A minibinder against a 3D domain-containing protein, mutation by mutation

The target is a 3D domain-containing protein from Gammaproteobacteria, or possibly one domain of it: MALALAVLGTSPAHADSAATWETLEVTATSFTLAEEETKQGNIGLTAFGDQLEPGDKAIAVSRDLIRLGLTHGTKVRVEGLPGTYTVQDKMHRRWRNKIDILFAKRKRALKWGRKNIEIQYLVAGAN

The starting design is a 64-residue minibinder: EQSFTFQHARVRFDGEAFRIEADGRRVTLREDQADPELGLAVDRVPNGYEFWVNSHVRYVPLDQ

Structure prediction before any mutation:
């Protein structure tokens, strides 16, 4: 008995990379771009060269967090805030385990203050 | 003595020391000092200082 089976047309090997949400507890502070608080050198221009506007869902991260995958453009969900934020700036070189959240208005930023919260950030999957 | 508000910090600067009120706390920072808990830093730069609150910076010149 001879069994001959021709297998034609194989798809390229495709690595199935899925982005995953990672969880981290951070110290989260707030900032605004309100005119009374802005001076030359801090009018929404970020260290990554992005121009921020009031109402943007943007955060800055401490440099240790960049090593964890919180790089420029990374999507972030913040405990206690609606929607999805984007990493668009970095913080002072001395800070650790911190994020800074852009608020459109000073009163809302002041009410946020400084607190320890959980974030979720989207990390591209690896094979 | 200069005084200003930057972000949530109220600052008095006498040409050398930054006396800061932030988050119900009072702290004094001089050249190249920082308070990591409050997110405050003072960096010496040409002709002045950079005063940092978290991710935001203000230039403070030495001239009176």
């Amino acid at each position: 008995m001879a069994l001959a089976l021709a297998v034609l047309g194989t798809s390229p090997a495709h690595a199935d990379s899925a982005a995953t949400w990672e969880t981290l507890e951070v110290t989260a502070t707030s900032f605004t771009l309100a005119e009374e608080e802005t001076k030359q050198g801090n009018i929404g221009l970020t260290a990554f060269g992005d121009q921020l506007e009031p109402g943007d869902k943007a955060i800055a991260v401490s440099r240790d967090l960049i090593r964890l995958g919180l790089t420029h453009g990374t999507k972030v969900r913040v405990e206690g805030l609606p929607g999805t934020y984007t990493v668009q700036d970095k913080m002072h070189r001395r800070w650790r385990n911190k994020i800074d959240i852009l608020f459109a208005k000073r009163k809302r930023a002041l009410k946020w203050g400084r607190k320890n919260i959980e974030i979720q950030y989207l990390v591209a999957g690896a094979n | 003595e200069q005084s200003f508000t930057f972000q949530h910090a109220r600052v008095r600067f006498d040409g050398e020391a930054f006396r800061i009120e932030a988050d119900g706390r009072r702290v004094t920072l001089r050249e190249d000092q920082a308070d990591p808990e409050l997110g405050l830093a003072v960096d010496r730069v040409p002709n002045g200082y950079e005063f940092w609150v978290n991710s935001h910076v203000r230039y403070v010149p030495l001239d009176q």

All structures and binding effects here are computed rather than measured, and the predictions may be mistaken.

The binder lies against a target loop that includes M91, H92, R94 and W95, meeting it with D32, A34, P36, A41, D43 and W52. Binder N54 and S55 reach target D100, binder F6 and Q7 meet target E37 and F31, and binder D23 pairs with target R114. Each trial mutates the incumbent, the best binder so far, and is compared with it.

Trial 1. D23->F and S55->V change two binder loop residues. D23 forms a salt bridge with target R114, while S55 packs against target M91 and D100 and hydrogen-bonds to D100 through both side chain and backbone. The binder is now predicted to bind far less readily, and it has no reliable placement on the target. Both mutations remove a polar partner of a charged residue, so either could be responsible.

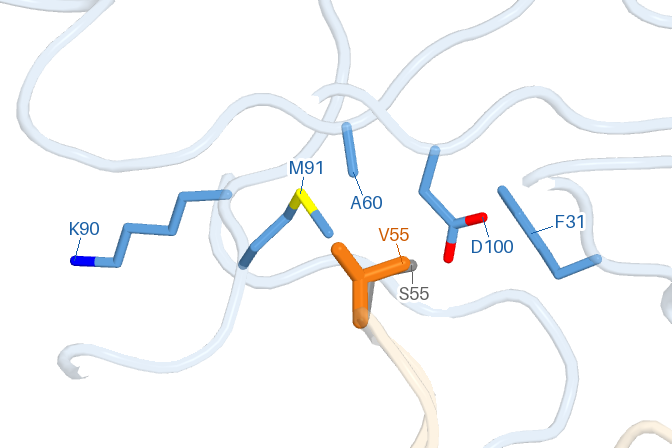
S55->V overlaid on the earlier pose near target M91 and D100, with the old side chain gray, the new one orange and target residues blue. Throughout, dashed lines are the polar contacts of just the one model drawn; some don't hold up in repeat predictions, and the text doesn't count them.

Trial 2. L40->I and A41->E alter neighbors in binder strand 6. L40 grazes target W95, and A41 rests against target H92 and W95. The modelled variant is seemingly a much weaker binder, with no dependable pose. A charged glutamate may fit poorly against those rings, though the two mutations cannot be separated here.

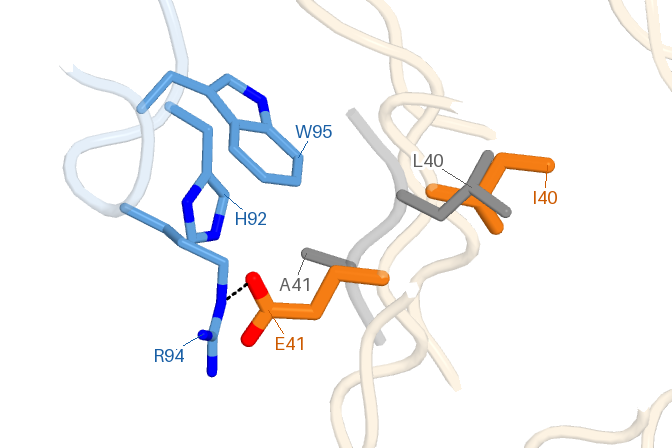
L40->I and A41->E with target H92, R94 and W95.

Trial 3. H8->G removes a binder loop side chain that only brushes target L110. Introducing it lowers the predicted affinity. G8 makes faint contact with target E37, R106 and L110, which hardly explains the loss. Glycine's flexibility may loosen the loop that carries binder Q7.

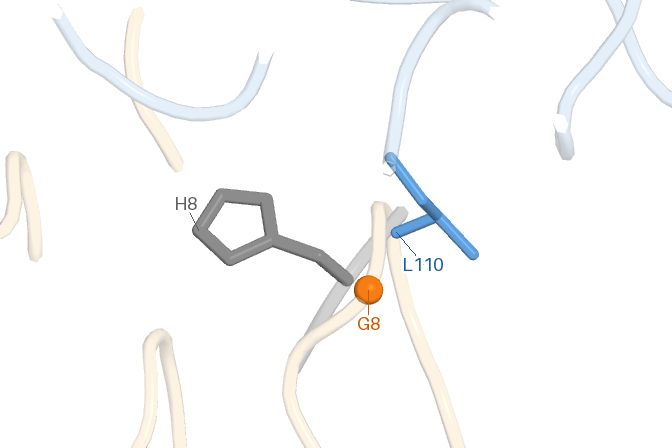
H8->G beside target L110.

Trial 4. S55->I, alone, replaces the serine that sits against target M91 and bonds to D100. Computed affinity turns out far lower, and no convincing complex emerges. Isoleucine is larger and has no hydroxyl, so it probably crowds the site while depriving the target's carboxylate of a partner.

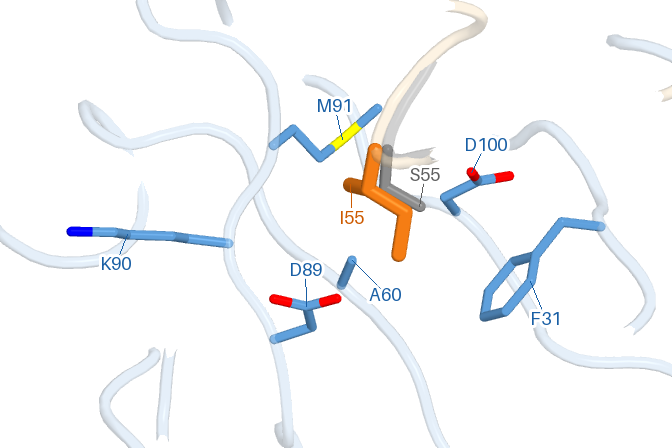
S55->I overlaid on the earlier pose near target M91 and D100.

Trial 5. A17->S changes a binder loop residue with no steady target contact. The complex is predicted to form about as readily as before. Serine also stays clear of the target, so its hydroxyl presumably has little to offer. The incumbent stands.

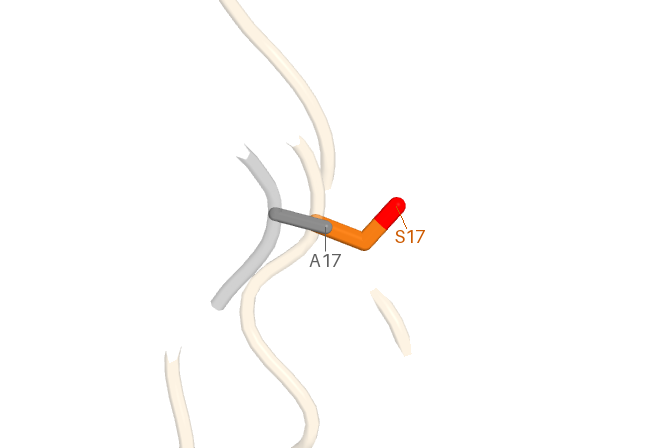
A17->S, with no target residue close enough to draw.

Trial 6. W52->T shrinks the residue in binder strand 7 that packs against target H92, and S55->F replaces the serine bonded to target D100. Predicted association is strongly disfavored relative to the incumbent, and the pose is uncertain. Given trial 4, the change at 55 might suffice, leaving the cost of threonine unknown.

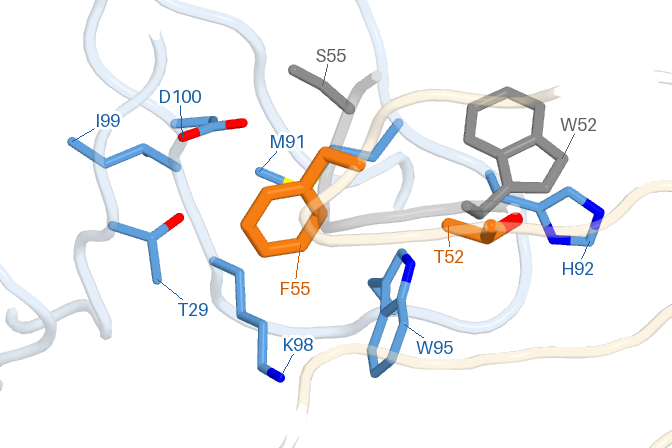
W52->T and S55->F with target residues including M91, H92 and D100.

Trial 7. D32->Y and D43->N remove two binder acids. D32, in strand 5, makes a backbone hydrogen bond to target R94, and D43, in strand 6, hydrogen-bonds to target H92. The binder is now expected to bind far less readily and finds no clear pose. Losing negative charge beside an arginine-rich loop is a plausible cause, but neither mutation is tested alone.

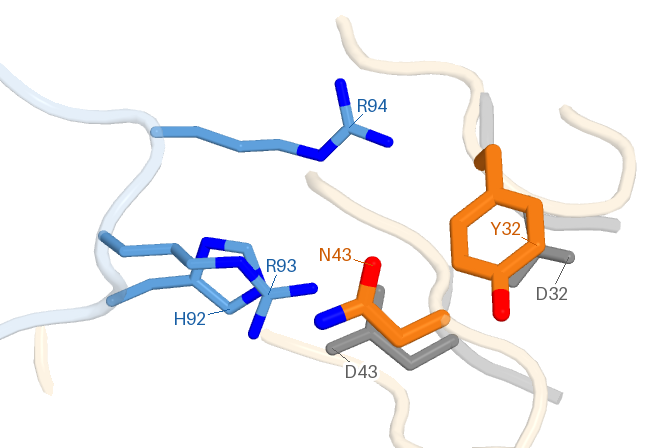
D32->Y and D43->N with target H92, R93 and R94.

Trial 8. S55->Y puts a tyrosine where the binder's serine meets target M91 and D100. In the model this variant is a much weaker binder, lacking a trustworthy pose. Tyrosine has a hydroxyl, but at the far end of a bulky ring. Together with isoleucine, it suggests that the site needs a small residue with its donor near the backbone.

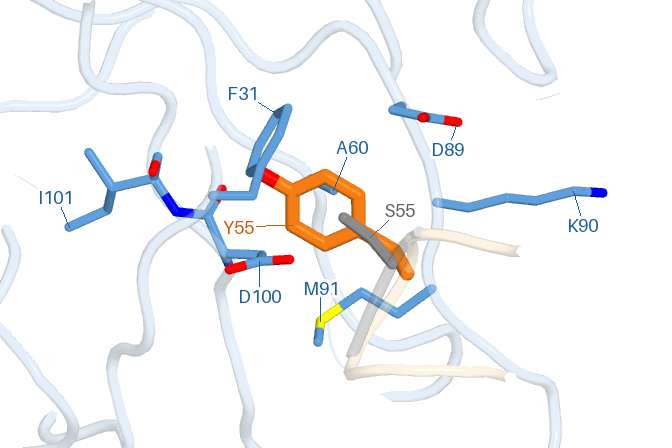
S55->Y overlaid on the earlier pose near target F31, M91 and D100.

Trial 9. A41->D replaces the binder methyl group lying against target H92 and W95. Introducing it sharply lowers the predicted affinity and leaves the placement unresolved. Burying a carboxylate against these rings probably costs both space and hydration, which would also account for the glutamate in trial 2.

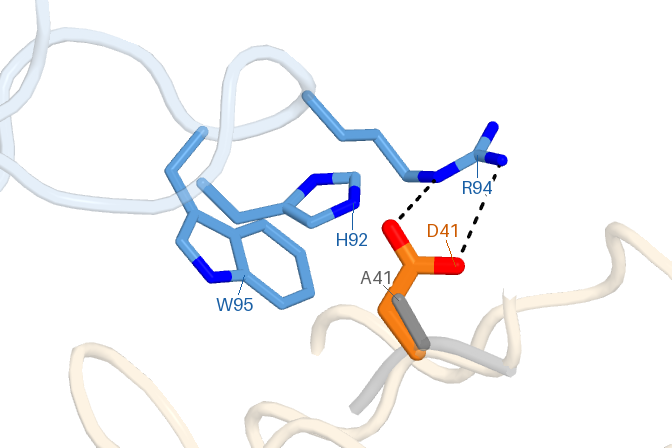
A41->D with target H92, R94 and W95.

Trial 10. D23->E lengthens the binder acid paired with target R114. P36->E replaces a loop proline that packs on target W95 and makes a backbone hydrogen bond to K98. Predicted affinity turns out far higher. E23 keeps the salt bridge and now also packs along R114, while E36 retains proline's contacts and adds a salt bridge to target R96. Long acidic side chains seem to suit this basic surface, although the credit cannot be divided. Both mutations enter the incumbent.

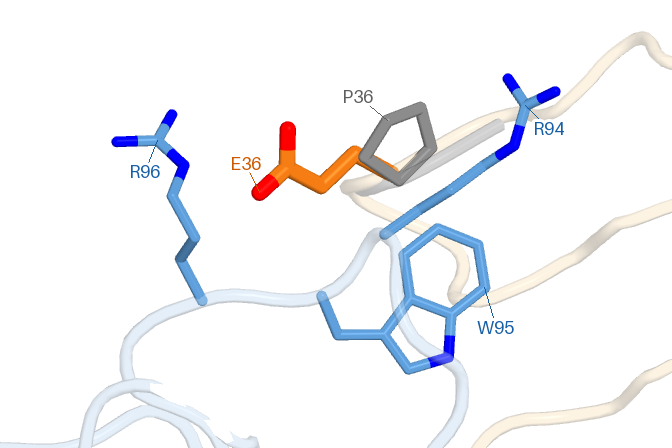
P36->E with target R94, W95 and R96.

Trial 11. L38->Y enlarges a binder loop residue that lightly touches target K98 and R114. The modelled complex forms far less readily. Y38 packs on R114, and binder N54 regains packing on target D100. However, binder E23 stops packing on R114, and binder Q7 loses its contact with target F31 and a backbone bond to R106. The ring may compete with E23 and shift the binder.

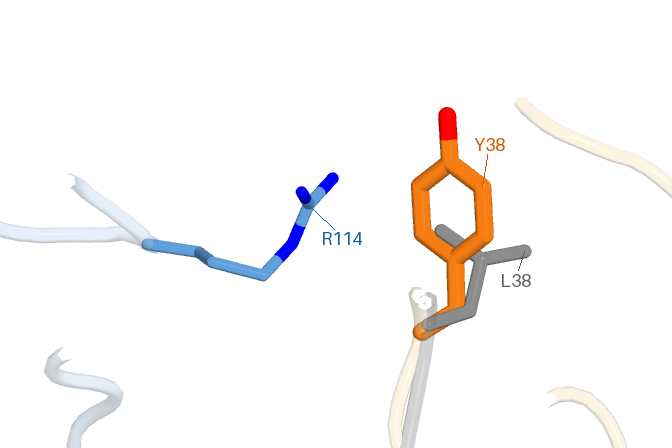
L38->Y beside target R114.

Trial 12. H56->Q changes a residue in binder strand 8 that packs against target T38. Predicted association is strongly favored over the incumbent. Q56 packs on target F31 instead. A flexible glutamine may lie against that aromatic ring better than a rigid histidine can, though one exchanged contact only partly explains so large a gain. Q56 is carried forward with E23 and E36.

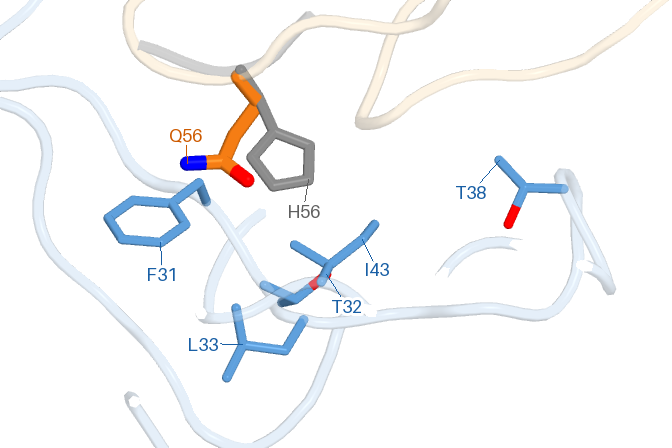
H56->Q with target residues including F31 and T38.

Trial 13. L40->R replaces the leucine in binder strand 6 that just reaches target W95. The binder is now predicted to bind far less readily, with no settled pose. Arginine might be repelled by the basic target loop or disturb the binder's own packing. Evidently a faint contact does not make a position free to change.

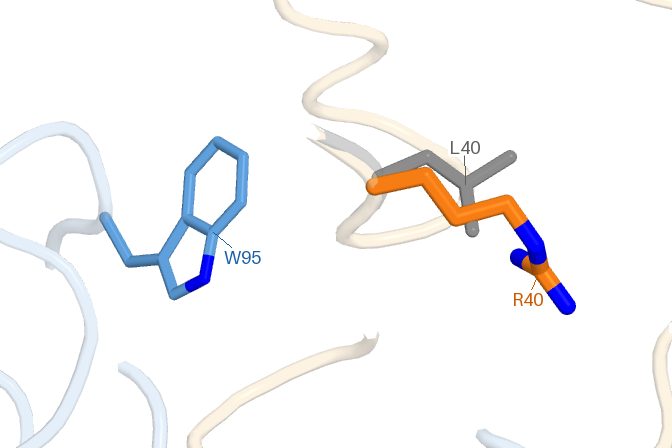
L40->R overlaid on the earlier pose beside target W95.

Trial 14. F6->N changes a residue in binder strand 1 that, in the incumbent, only skims target E37. The modelled variant is seemingly a weaker binder. N6 skims the same residue, so the contacts offer no explanation. Phenylalanine may help support the strand leading into binder Q7.

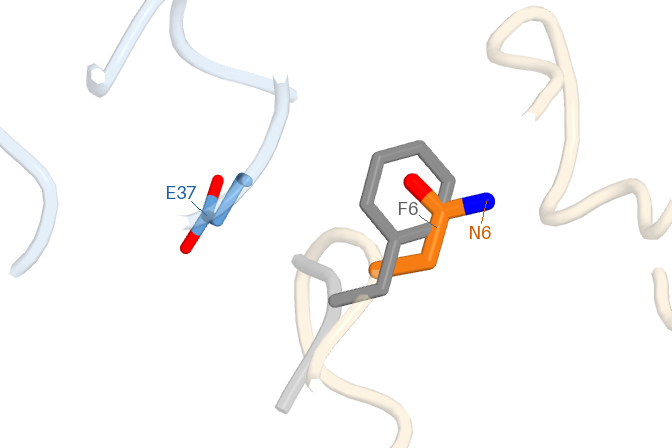
F6->N beside target E37.

Trial 15. D35->L swaps an acid in binder strand 5, in slight contact with target W95, for a hydrophobic residue. Introducing it leaves the predicted affinity about the same. L35 remains marginal, while binder W52 gains packing on target M91 and binder N54 a hydrogen bond to target K98. The charge at 35 appears dispensable, and the incumbent stays.

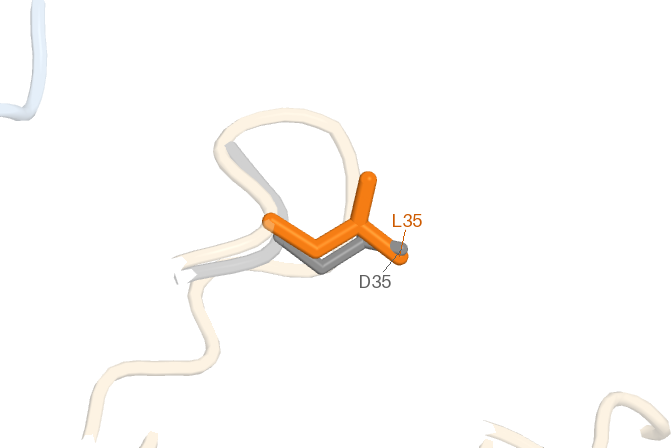
D35->L, with no target residue close enough to draw.

Trial 16. A34->Q enlarges a residue in binder strand 5 that packs against target R94 and W95, and W52->Y changes the ring against target H92. Computed affinity turns out lower. Both positions keep their packing, Q34 hydrogen-bonds to R94, binder D43 gains a salt bridge to R94, and binder N54 bonds to target K98. These additions do not explain a loss, though restraining a long glutamine could carry a cost.

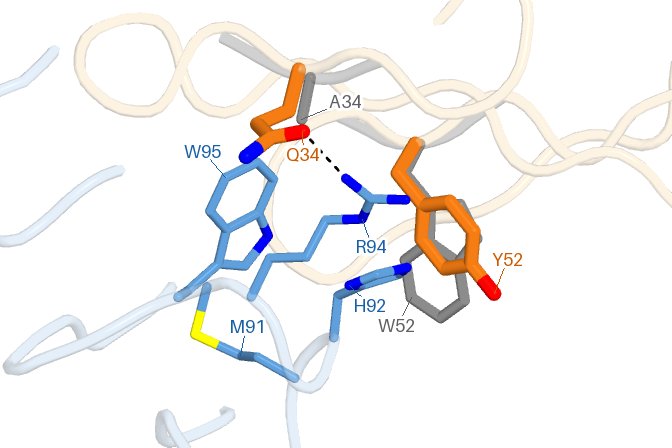
A34->Q and W52->Y with target M91, H92, R94 and W95.

Trial 17. D35->N neutralizes the binder acid at the edge of target W95, and W52->Y again replaces the tryptophan on target H92. The complex is expected to form about as readily as the incumbent's. N35 remains peripheral and Y52 packs on H92. Tyrosine appears an adequate substitute, which casts suspicion on Q34 in trial 16. Neither mutation is kept.

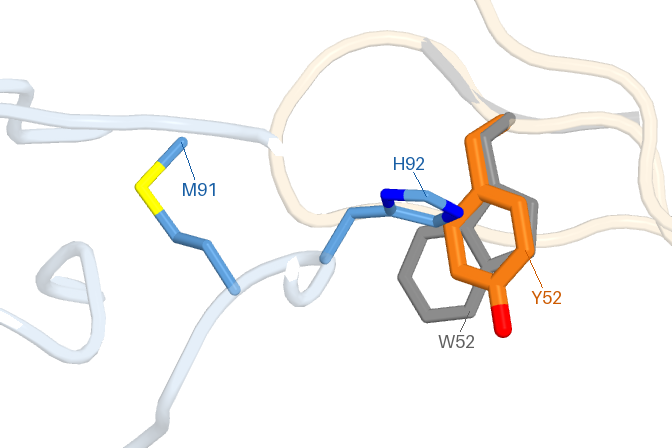
W52->Y with target M91 and H92.

Trial 18. E23->L removes the binder carboxylate that pairs with and packs along target R114. Predicted association is disfavored relative to the incumbent. L23 makes no lasting contact, and binder E37 also loses its salt bridge to R114. Binder E36 picks up bridges to target K98 and R114, and N54 a hydrogen bond to K98, apparently without compensating. An acid at 23 probably helps hold the arginine in place.

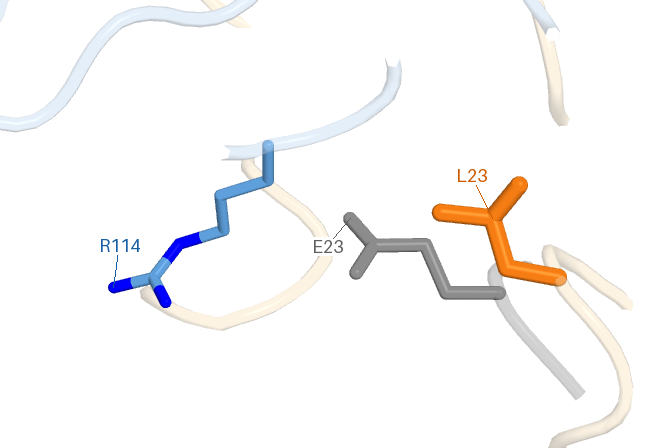
E23->L beside target R114.

Trial 19. T5->H changes a residue in binder strand 1 that grazes target E37 and R106, and W52->Y replaces the tryptophan against target H92. The binder is predicted to bind much as before. H5 grazes only target E37, and Y52 preserves the packing, again suggesting that either ring serves. The incumbent is unchanged.

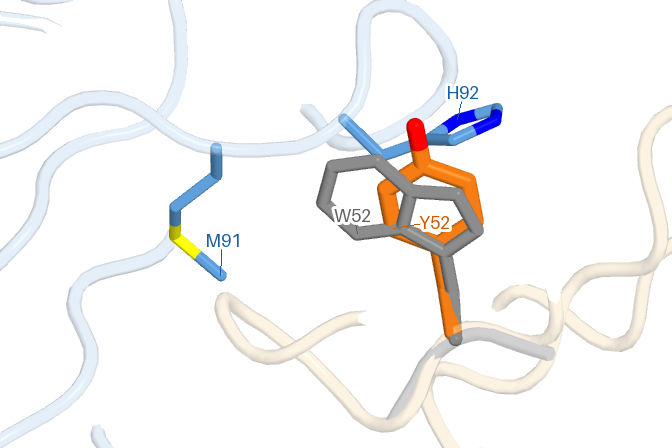
W52->Y beside target M91 and H92.

The best design overall comes from trial 12. It carries D23->E, P36->E and H56->Q, has a confidently modelled interface, and is predicted to bind far better than the start.

Its sequence is: EQSFTFQHARVRFDGEAFRIEAEGRRVTLREDQADEELGLAVDRVPNGYEFWVNSQVRYVPLDQ

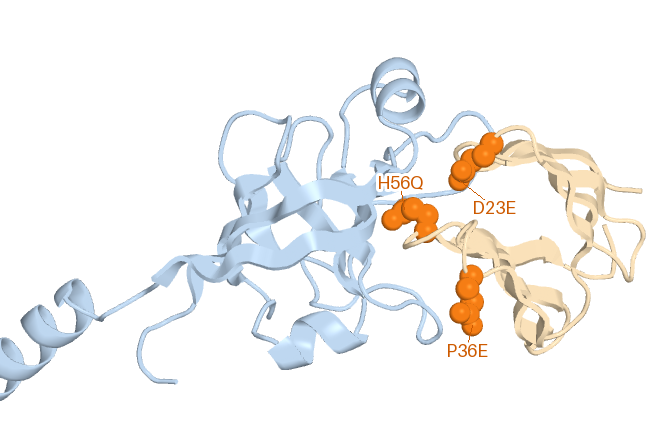
The final complex, with the target pale blue, the binder pale orange and side chains that differ from the start as orange spheres.

The predictions favor a binder that fits closely against target H92, W95 and D100. That means alanine at binder 41, probably alanine at 34, tryptophan or tyrosine at 52, and the small hydrogen-bonding serine at 55. Binder D32, D43 and N54 supply further hydrogen bonds, although their individual worth is untested.

Around this center, the predictions favor glutamates at binder 23 and 36, gained as a pair. E23 joins binder E37 at target R114, while E36 lies on target W95 and bonds to K98 through the backbone; its bridge to R96 is absent from the final model. Glutamine is preferred at 56, where it joins binder Q7 against target F31.

The changes predicted to hurt are bulk at binder 55, an acid at 41, arginine at 40, tyrosine at 38 and leucine at 23. F6 and H8 also seem worth keeping despite their slight contacts, whereas positions 5, 17 and 35 tolerate the substitutions tried.